Q: The target is the guanine nucleotide exchange factor MSS4 homolog from Aculeata.

Target sequence: MSANKDINILKDQDEKNKLKVYCTFCPSKMLNAGVARLVNIEFNLPYIHRKGEGEADQQELITDYWLVEDMYTFENIGVSHTVDNVKYLACADCERGPVGWHDVSTKKSYIALSRVKHE

Starting minibinder: NNLVLAEVIRRERMPKGGKTVEELRELVEGILERYGVDAEVRFEEDGDTVAVSVRVTNLESEEEARRQMRGSAEALRELARRLSQ

In silico complex, binder last:
């Protein structure tokens, strides 16, 4: 999803995700519909690494995220690494990521709209 | 301080007439032992579902964390298979 794509079709009137959220590489469902809220926050997220490989050296500035306030809201999610005050989020079933980040201080999780599939 | 860790969280529907949390813990810990995963396991109930968290800490590298995440995910898929029976 490009940064200029109309993401308003992915949210409902309460800013919640209208569709379920899935991994782009496998059938894993990460979130049910209606459980996350669209937020705009700047974060430099490492590029998606290949399965079984380490974190990418380069980062992408991403601004559109599904905010998940409690990690137990996820249907399926993985955490592999903490850097400073951030845990990088990945698909637990296929290990691909980062698909988002988790702020250890606030305990809030952010799933990048551009790194997941909506259905 | 930055610790290298692996954590997997997976939500399961509890089978009707099903296991208590203590029975579930015994099952999960047995599966994790067979998969060589020495993890902290937590359960958070929410209605007829339960979130299972498997967390491995004190890892020396991201590569090791990915191996542990893979093992934990495999264990939780095995749990899901057993709960569906």
């Amino acid at each position: 999803m490009s940064a200029n794509k109309d993401i308003n079709i992915l949210k409902d009137q309460d800013e919640k995700n209208k569709l379920k959220v899935y991994c782009t590489f496998c059938p894993s469902k990460m979130l049910n519909a209606g459980v996350a809220r669209l937020v705009n926050i700047e974060f430099n997220l490492p590029y998606i690494h290949r399965k079984g490989e380490g974190e990418a050296d380069q980062q992408e500035l991403i601004t559109d995220y599904w905010l998940v306030e409690d990690m137990y809201t996820f249907e399926n999610i993985g955490v592999s690494h903490t850097v400073d005050n951030v845990k990088y989020l990945a698909c637990a079933d296929c290990e691909r990521g980062p698909v988002g980040w988790h702020d250890v201080s606030t305990k809030k999780s952010y799933i990048a709209l551009s790194r997941v599939k909506h259905e | 301080n930055n610790l290298v860790l692996a954590e997997v969280i997976r939500r399961e529907r509890m089978p009707k007439g099903g296991k208590t949390v203590e029975e579930l813990r015994e099952l999960v810990e047995g599966i994790l032992e067979r998969y060589g995963v020495d993890a902290e396991v937590r359960f958070e109930e929410d209605g007829d579902t339960v979130a299972v968290s498997v967390r491995v800490t004190n890892l020396e590298s991201e590569e090791e964390a990915r191996r542990q995440m893979r093992g934990s995910a495999e264990a939780l898929r095995e749990l899901a298979r057993r709960l569906s029976q």

A: All the structures and binding effects discussed here are computed predictions, not laboratory measurements.

Q: The first mutant combines E7->W, I9->V and R10->H in the binder's first strand. Is it predicted to bind better or worse than the starting design?

A: Far worse. In the starting design, binder E7 and R10 form salt bridges with target K87 and D93 respectively, while binder I9 nestles against target M71, Y72 and I77. The edits remove both charges and shorten the hydrophobic side chain. The mutant cannot be placed reliably on the target, and no single edit can be blamed. The starting design remains the reference.

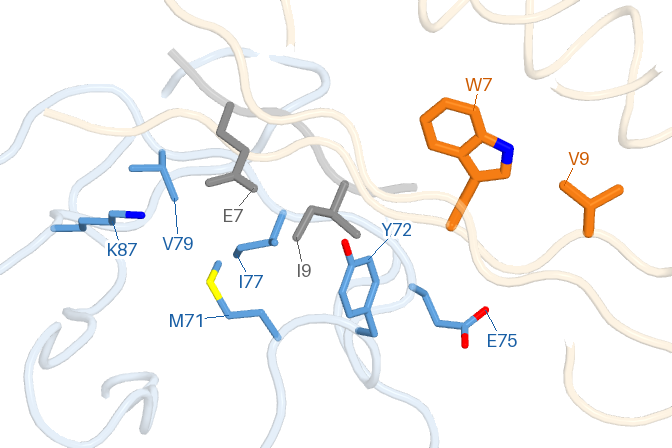
E7->W and I9->V with target M71, Y72, I77, V79 and K87, showing old side chains in gray, new ones in orange and target residues in blue. In every panel, a dashed line is a polar contact in that particular model; a bond that most other predictions lack is treated as absent in the text.

Q: Characterise the predicted effect of M69->S, in the binder's second helix.

A: Strongly favourable, and this mutant becomes the reference. The methionine lies against target G78, S80 and E95, whereas the serine has no consistent partner. The binder shifts, bringing its L3 against target Y88 and G97 and its L5 against target G78, although its E7 loses the salt bridge to target K87. Removing a bulky side chain may let the binder's N-terminal loop settle onto the target.

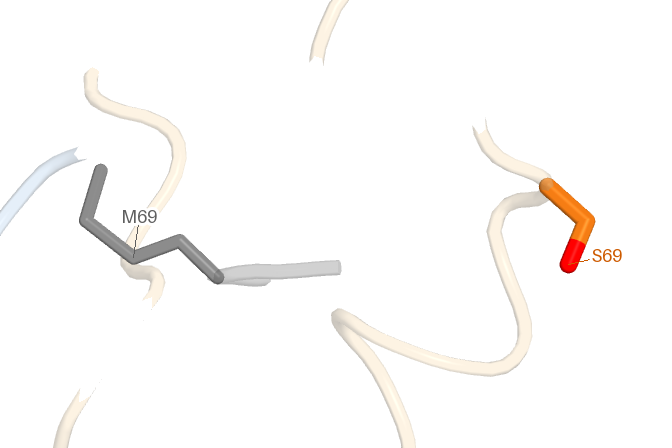
The binder's M69->S edit, with no target residue near enough to be drawn.

Q: Does I9->M, in the first strand, improve the predicted affinity?

A: No, it holds about steady, so I9 stays. Both residues make a backbone hydrogen bond with target I77 and touch target Y72 and I77, but methionine trades target M71 for F74. This hydrophobic patch seems to accept either side chain.

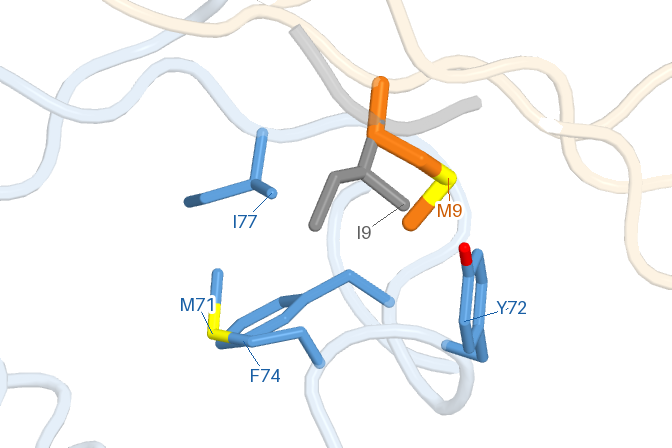
I9->M beside target M71, Y72, F74 and I77.

Q: Tell me whether E7->L leaves modelled binding better or worse than the reference.

A: Worse, and it is not kept. Leucine preserves glutamate's backbone hydrogen bond and packing with target V79. New polar contacts appear elsewhere, but binder V8, I9 and E44 lose their packing against target A92, I77 and Y72 respectively. Glutamate may suit the nearby positive charge of target K87, even without a salt bridge in the reference.

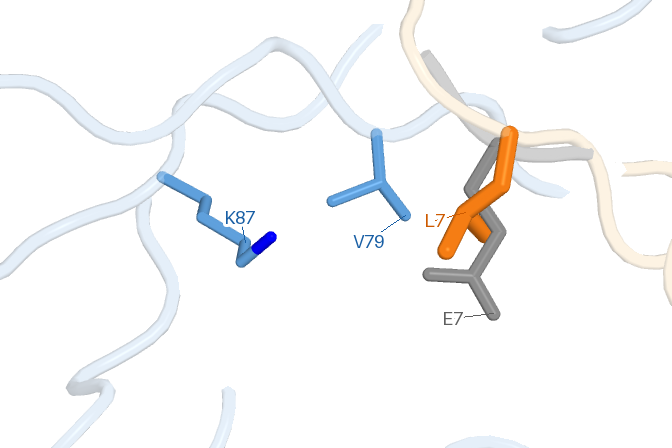
E7->L beside target V79 and K87.

Q: What effect is A6->R, in the first strand, expected to have on binding?

A: A very unfavourable one, so the reference stands. Binder A6 rests against target H81 and makes a backbone hydrogen bond with target V79. The mutant has no dependable bound structure, but a long, charged side chain plausibly does not fit where the two backbones pair.

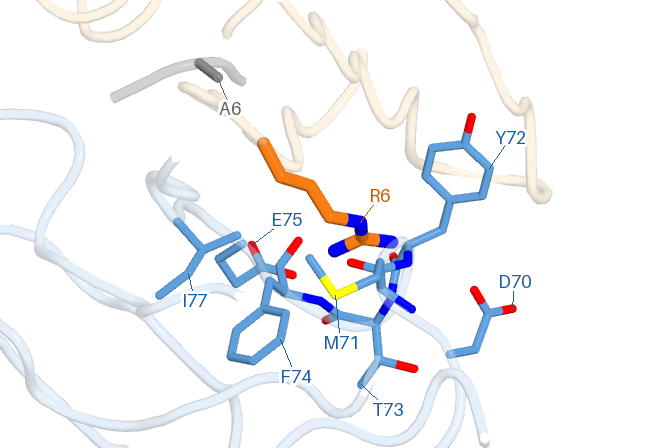
A6->R shown with target residues including D70, Y72, F74, E75 and I77.

Q: Does V8->A, on the same strand, raise the computed affinity?

A: No, it drops sharply, and the edit is discarded. Binder V8 contacts target A92, while the mutant's position on the target is uncertain. Alanine may offer too little hydrophobic bulk, and it generally favours strands less than the beta-branched valine does.

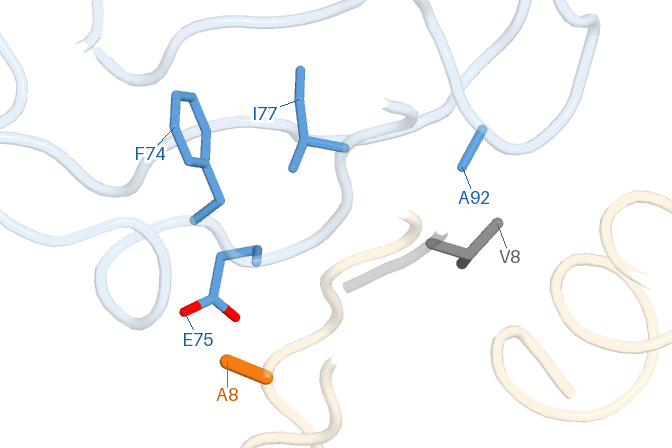
V8->A shown with target F74, E75, I77 and A92.

Q: Is predicted binding better or worse with E7->R?

A: Far worse, so E7 stays. Arginine keeps the backbone hydrogen bond and packing with target V79, but puts a positive charge near target K87. Contacts around target Y72 also rearrange, with binder R55 arriving as E44 and A51 leave. Charge would explain the order at position 7: negative glutamate does best, neutral leucine worse and positive arginine much worse.

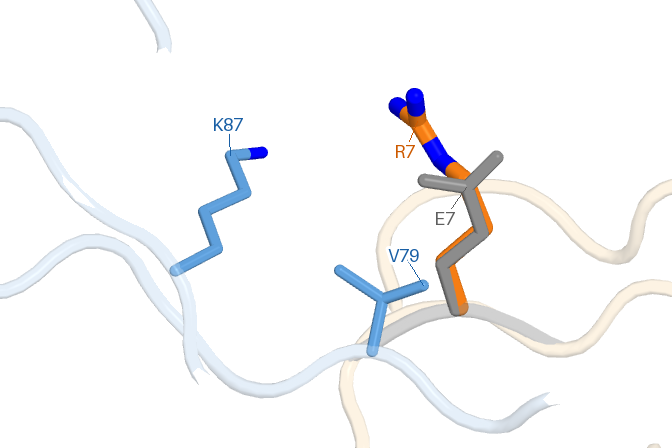
E7->R beside target V79 and K87.

Q: Characterise the modelled effect of E7->L together with R42->I and E44->M in the second strand.

A: Strongly unfavourable, and none is carried forward. In the reference, binder R42 grazes target Y72, while binder E44 lies against that ring and near the like charge of target D70. All three edits replace charged residues with hydrophobic ones, and no trustworthy arrangement of the complex emerges. E7->L is harmful alone, but the contributions of the other two cannot be separated.

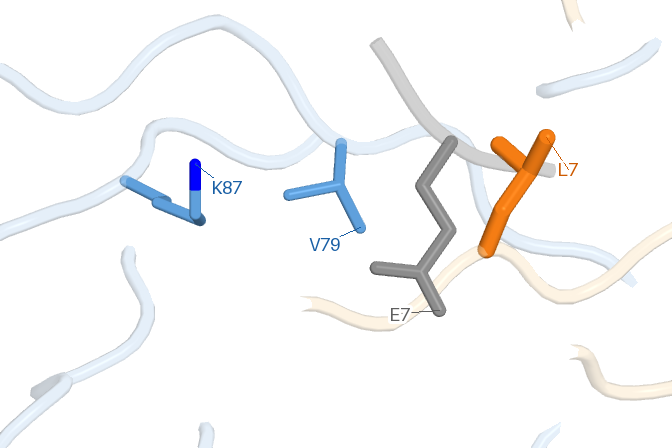
The E7->L edit of this mutant, with target V79 and K87.

Q: Could you tell me whether R42->K, with the loop edits L5->Y and E60->Q, improves the predicted affinity?

A: No, it is about the same, and the reference is unchanged. Binder L5 touches target G78 and V79. Tyrosine instead reaches target G78, A92 and E95 and hydrogen bonds to the backbone of target C91. Binder K42 sits more firmly against target Y72 than the arginine, and position 60 has no lasting contact either way. Binder V8 and I9 lose packing with target A92 and Y72 respectively, which may cancel the gains.

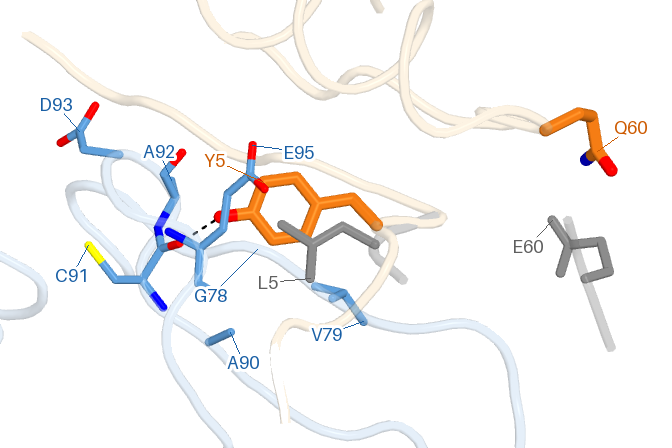
L5->Y and E60->Q, with target residues including G78, V79, C91, A92 and E95.

Q: Do L5->G, E7->R and R77->F together leave expected binding better or worse?

A: Far worse, so all are dropped. Glycine removes the side chain that meets target G78 and V79, and phenylalanine cannot reproduce the salt bridge from R77, in the binder's second helix, to target E95. The new contacts cannot be read with confidence. E7->R is very damaging by itself, so this says little about the other two edits.

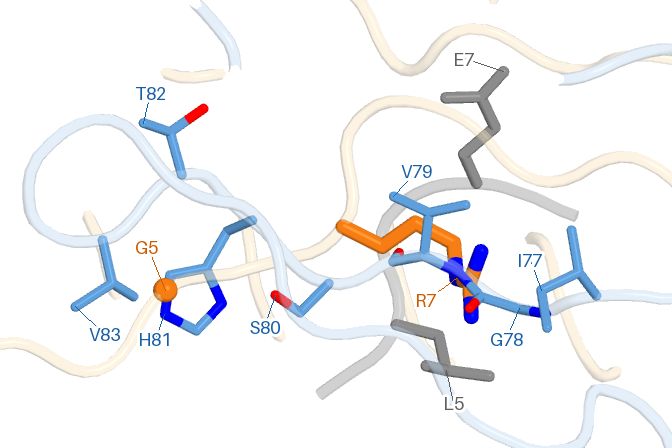
E7->R and L5->G, shown with the target segment from I77 to V83.

Q: How would you characterise the predicted effect of R11->D, in the first strand?

A: Unfavourable, so R11 stays. Arginine lies along target E75 and hydrogen bonds to the backbone of target Y72. Aspartate loses both interactions, keeping only the backbone pairing with target E75. It is probably too short to reach and poorly matched to an acidic neighbour, and polar contacts gained elsewhere do not appear to compensate.

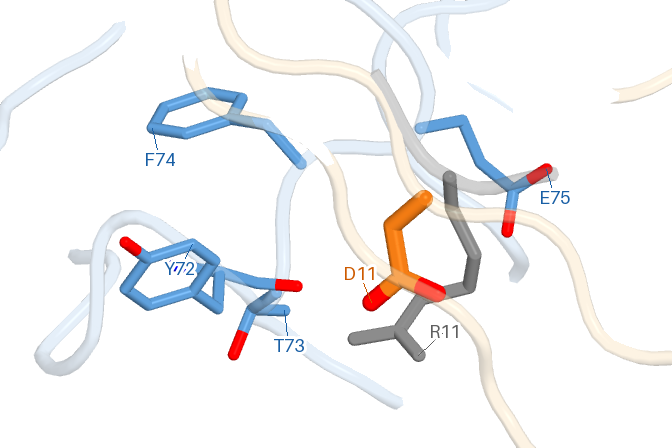
R11->D beside target Y72, T73, F74 and E75.

Q: Does S53->A, in the third strand, improve the modelled affinity?

A: Yes, it improves, and this mutant, which also carries M69->S, becomes the reference. Both serine and alanine sit against target Y72, and a small nonpolar side chain may suit the ring better than a hydroxyl does. Two like-charge encounters also disappear: binder E44 with target D70, and binder R55 with target K87.

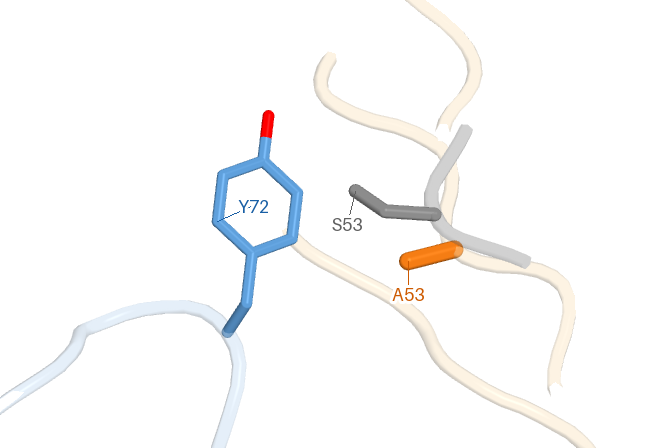
S53->A beside target Y72.

Q: Tell me whether R13->E, in the first strand, makes predicted binding better or worse.

A: Far worse, and the reference stands. Binder R13 has no persistent contact with the target, and the mutant cannot be positioned with any certainty. The edit reverses a charge, but the contacts do not explain the result.

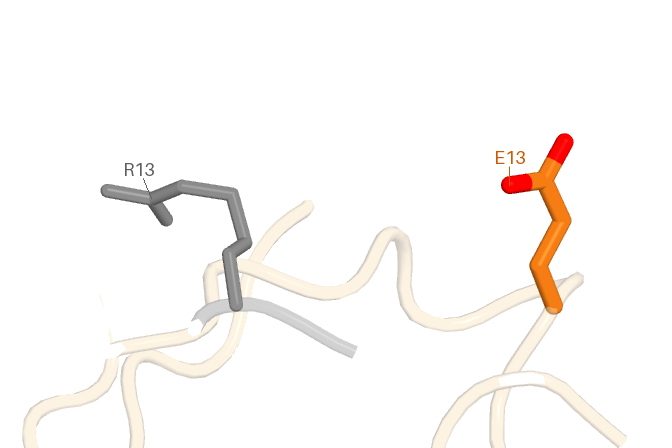
The binder's R13->E edit, with no target residue close enough to show.

Q: Characterise the computed effect of V8->I, E12->L and R13->E together, all in the first strand.

A: Favourable, and all three enter the reference. Binder V8 lightly brushes target I77, G78 and A92, and isoleucine brushes I77 and A92. Position 12 makes no regular contact before or after, while binder E13 comes near the like charge of target E75. These contacts do not account for the gain, particularly as R13->E alone does so badly. Isoleucine and leucine might stabilise the strand, but neither can be credited individually.

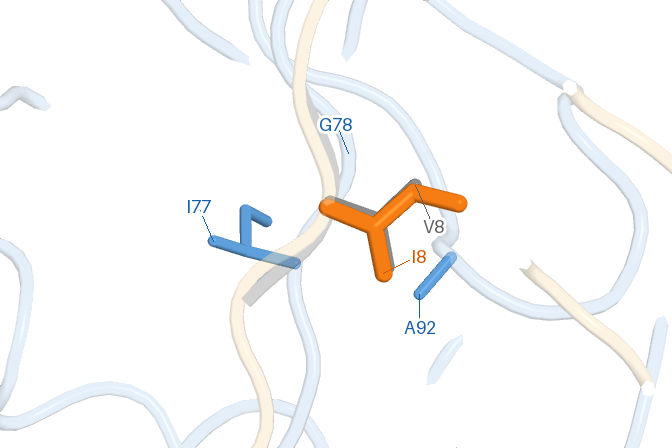
The V8->I edit of this mutant, with target I77, G78 and A92.

Q: Is R81->E, in the second helix, expected to improve affinity?

A: No, predicted affinity is steady, and R81 is retained. Neither residue engages the target consistently, which probably explains why this charge reversal is tolerated.

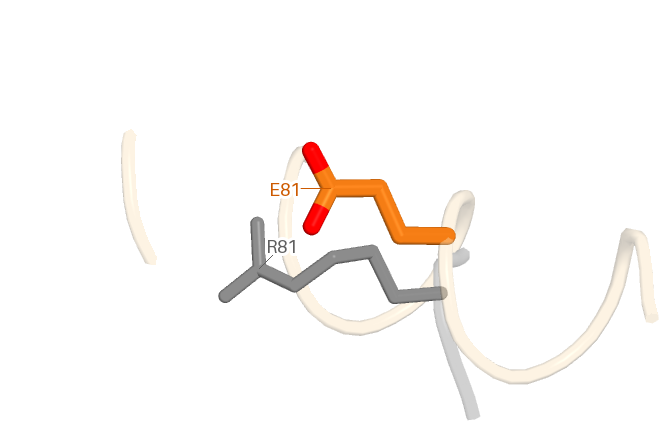
The binder's R81->E edit, with no target residue within drawing range.

Q: Does N2->S, in the N-terminal loop, leave modelled binding better or worse?

A: Neither; it looks about equal, so the reference keeps N2. Asparagine and serine both rest against target E95, suggesting that either small polar residue serves.

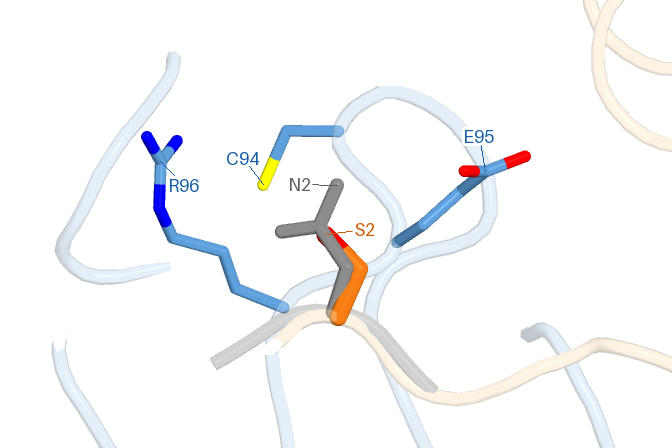
N2->S beside target C94, E95 and R96.

Q: Which design is best overall?

A: The one carrying M69->S, S53->A, V8->I, E12->L and R13->E. It is predicted to bind far better than the starting design, and its interface is modelled with confidence.

Final sequence: NNLVLAEIIRRLEMPKGGKTVEELRELVEGILERYGVDAEVRFEEDGDTVAVAVRVTNLESEEEARRQSRGSAEALRELARRLSQ

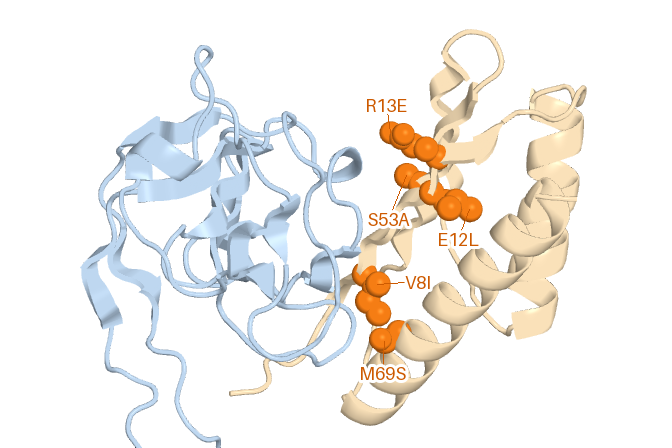
The whole final complex, with the target in pale blue, the binder in pale orange and side chains that differ from the start as orange spheres.

Q: What does this target want from a binder?

A: The predictions favour a binder strand whose backbone pairs with target V79, I77 and E75 through positions 6, 7, 9 and 11. Along it, they prefer a small alanine at 6, glutamate at 7 near target K87, a branched hydrophobic residue at 8, and isoleucine or methionine at 9 against target Y72 and I77. Arginine is preferred at 11, beside target E75. Binder R10 forms a salt bridge with target D93, though no edit tests it alone.

Around that strand, the predictions favour alanine at 53 against target Y72 and a small serine at 69, which appears to let binder L3 reach target Y88 and G97. Binder positions 2 and 81 tolerate the edits tried.

They argue against arginine at binder position 6, leucine or especially arginine at 7, alanine at 8 and aspartate at 11. Glutamate at 13 is strongly disfavoured alone yet accepted alongside I8 and L12, so its predicted effect depends on the rest of the strand.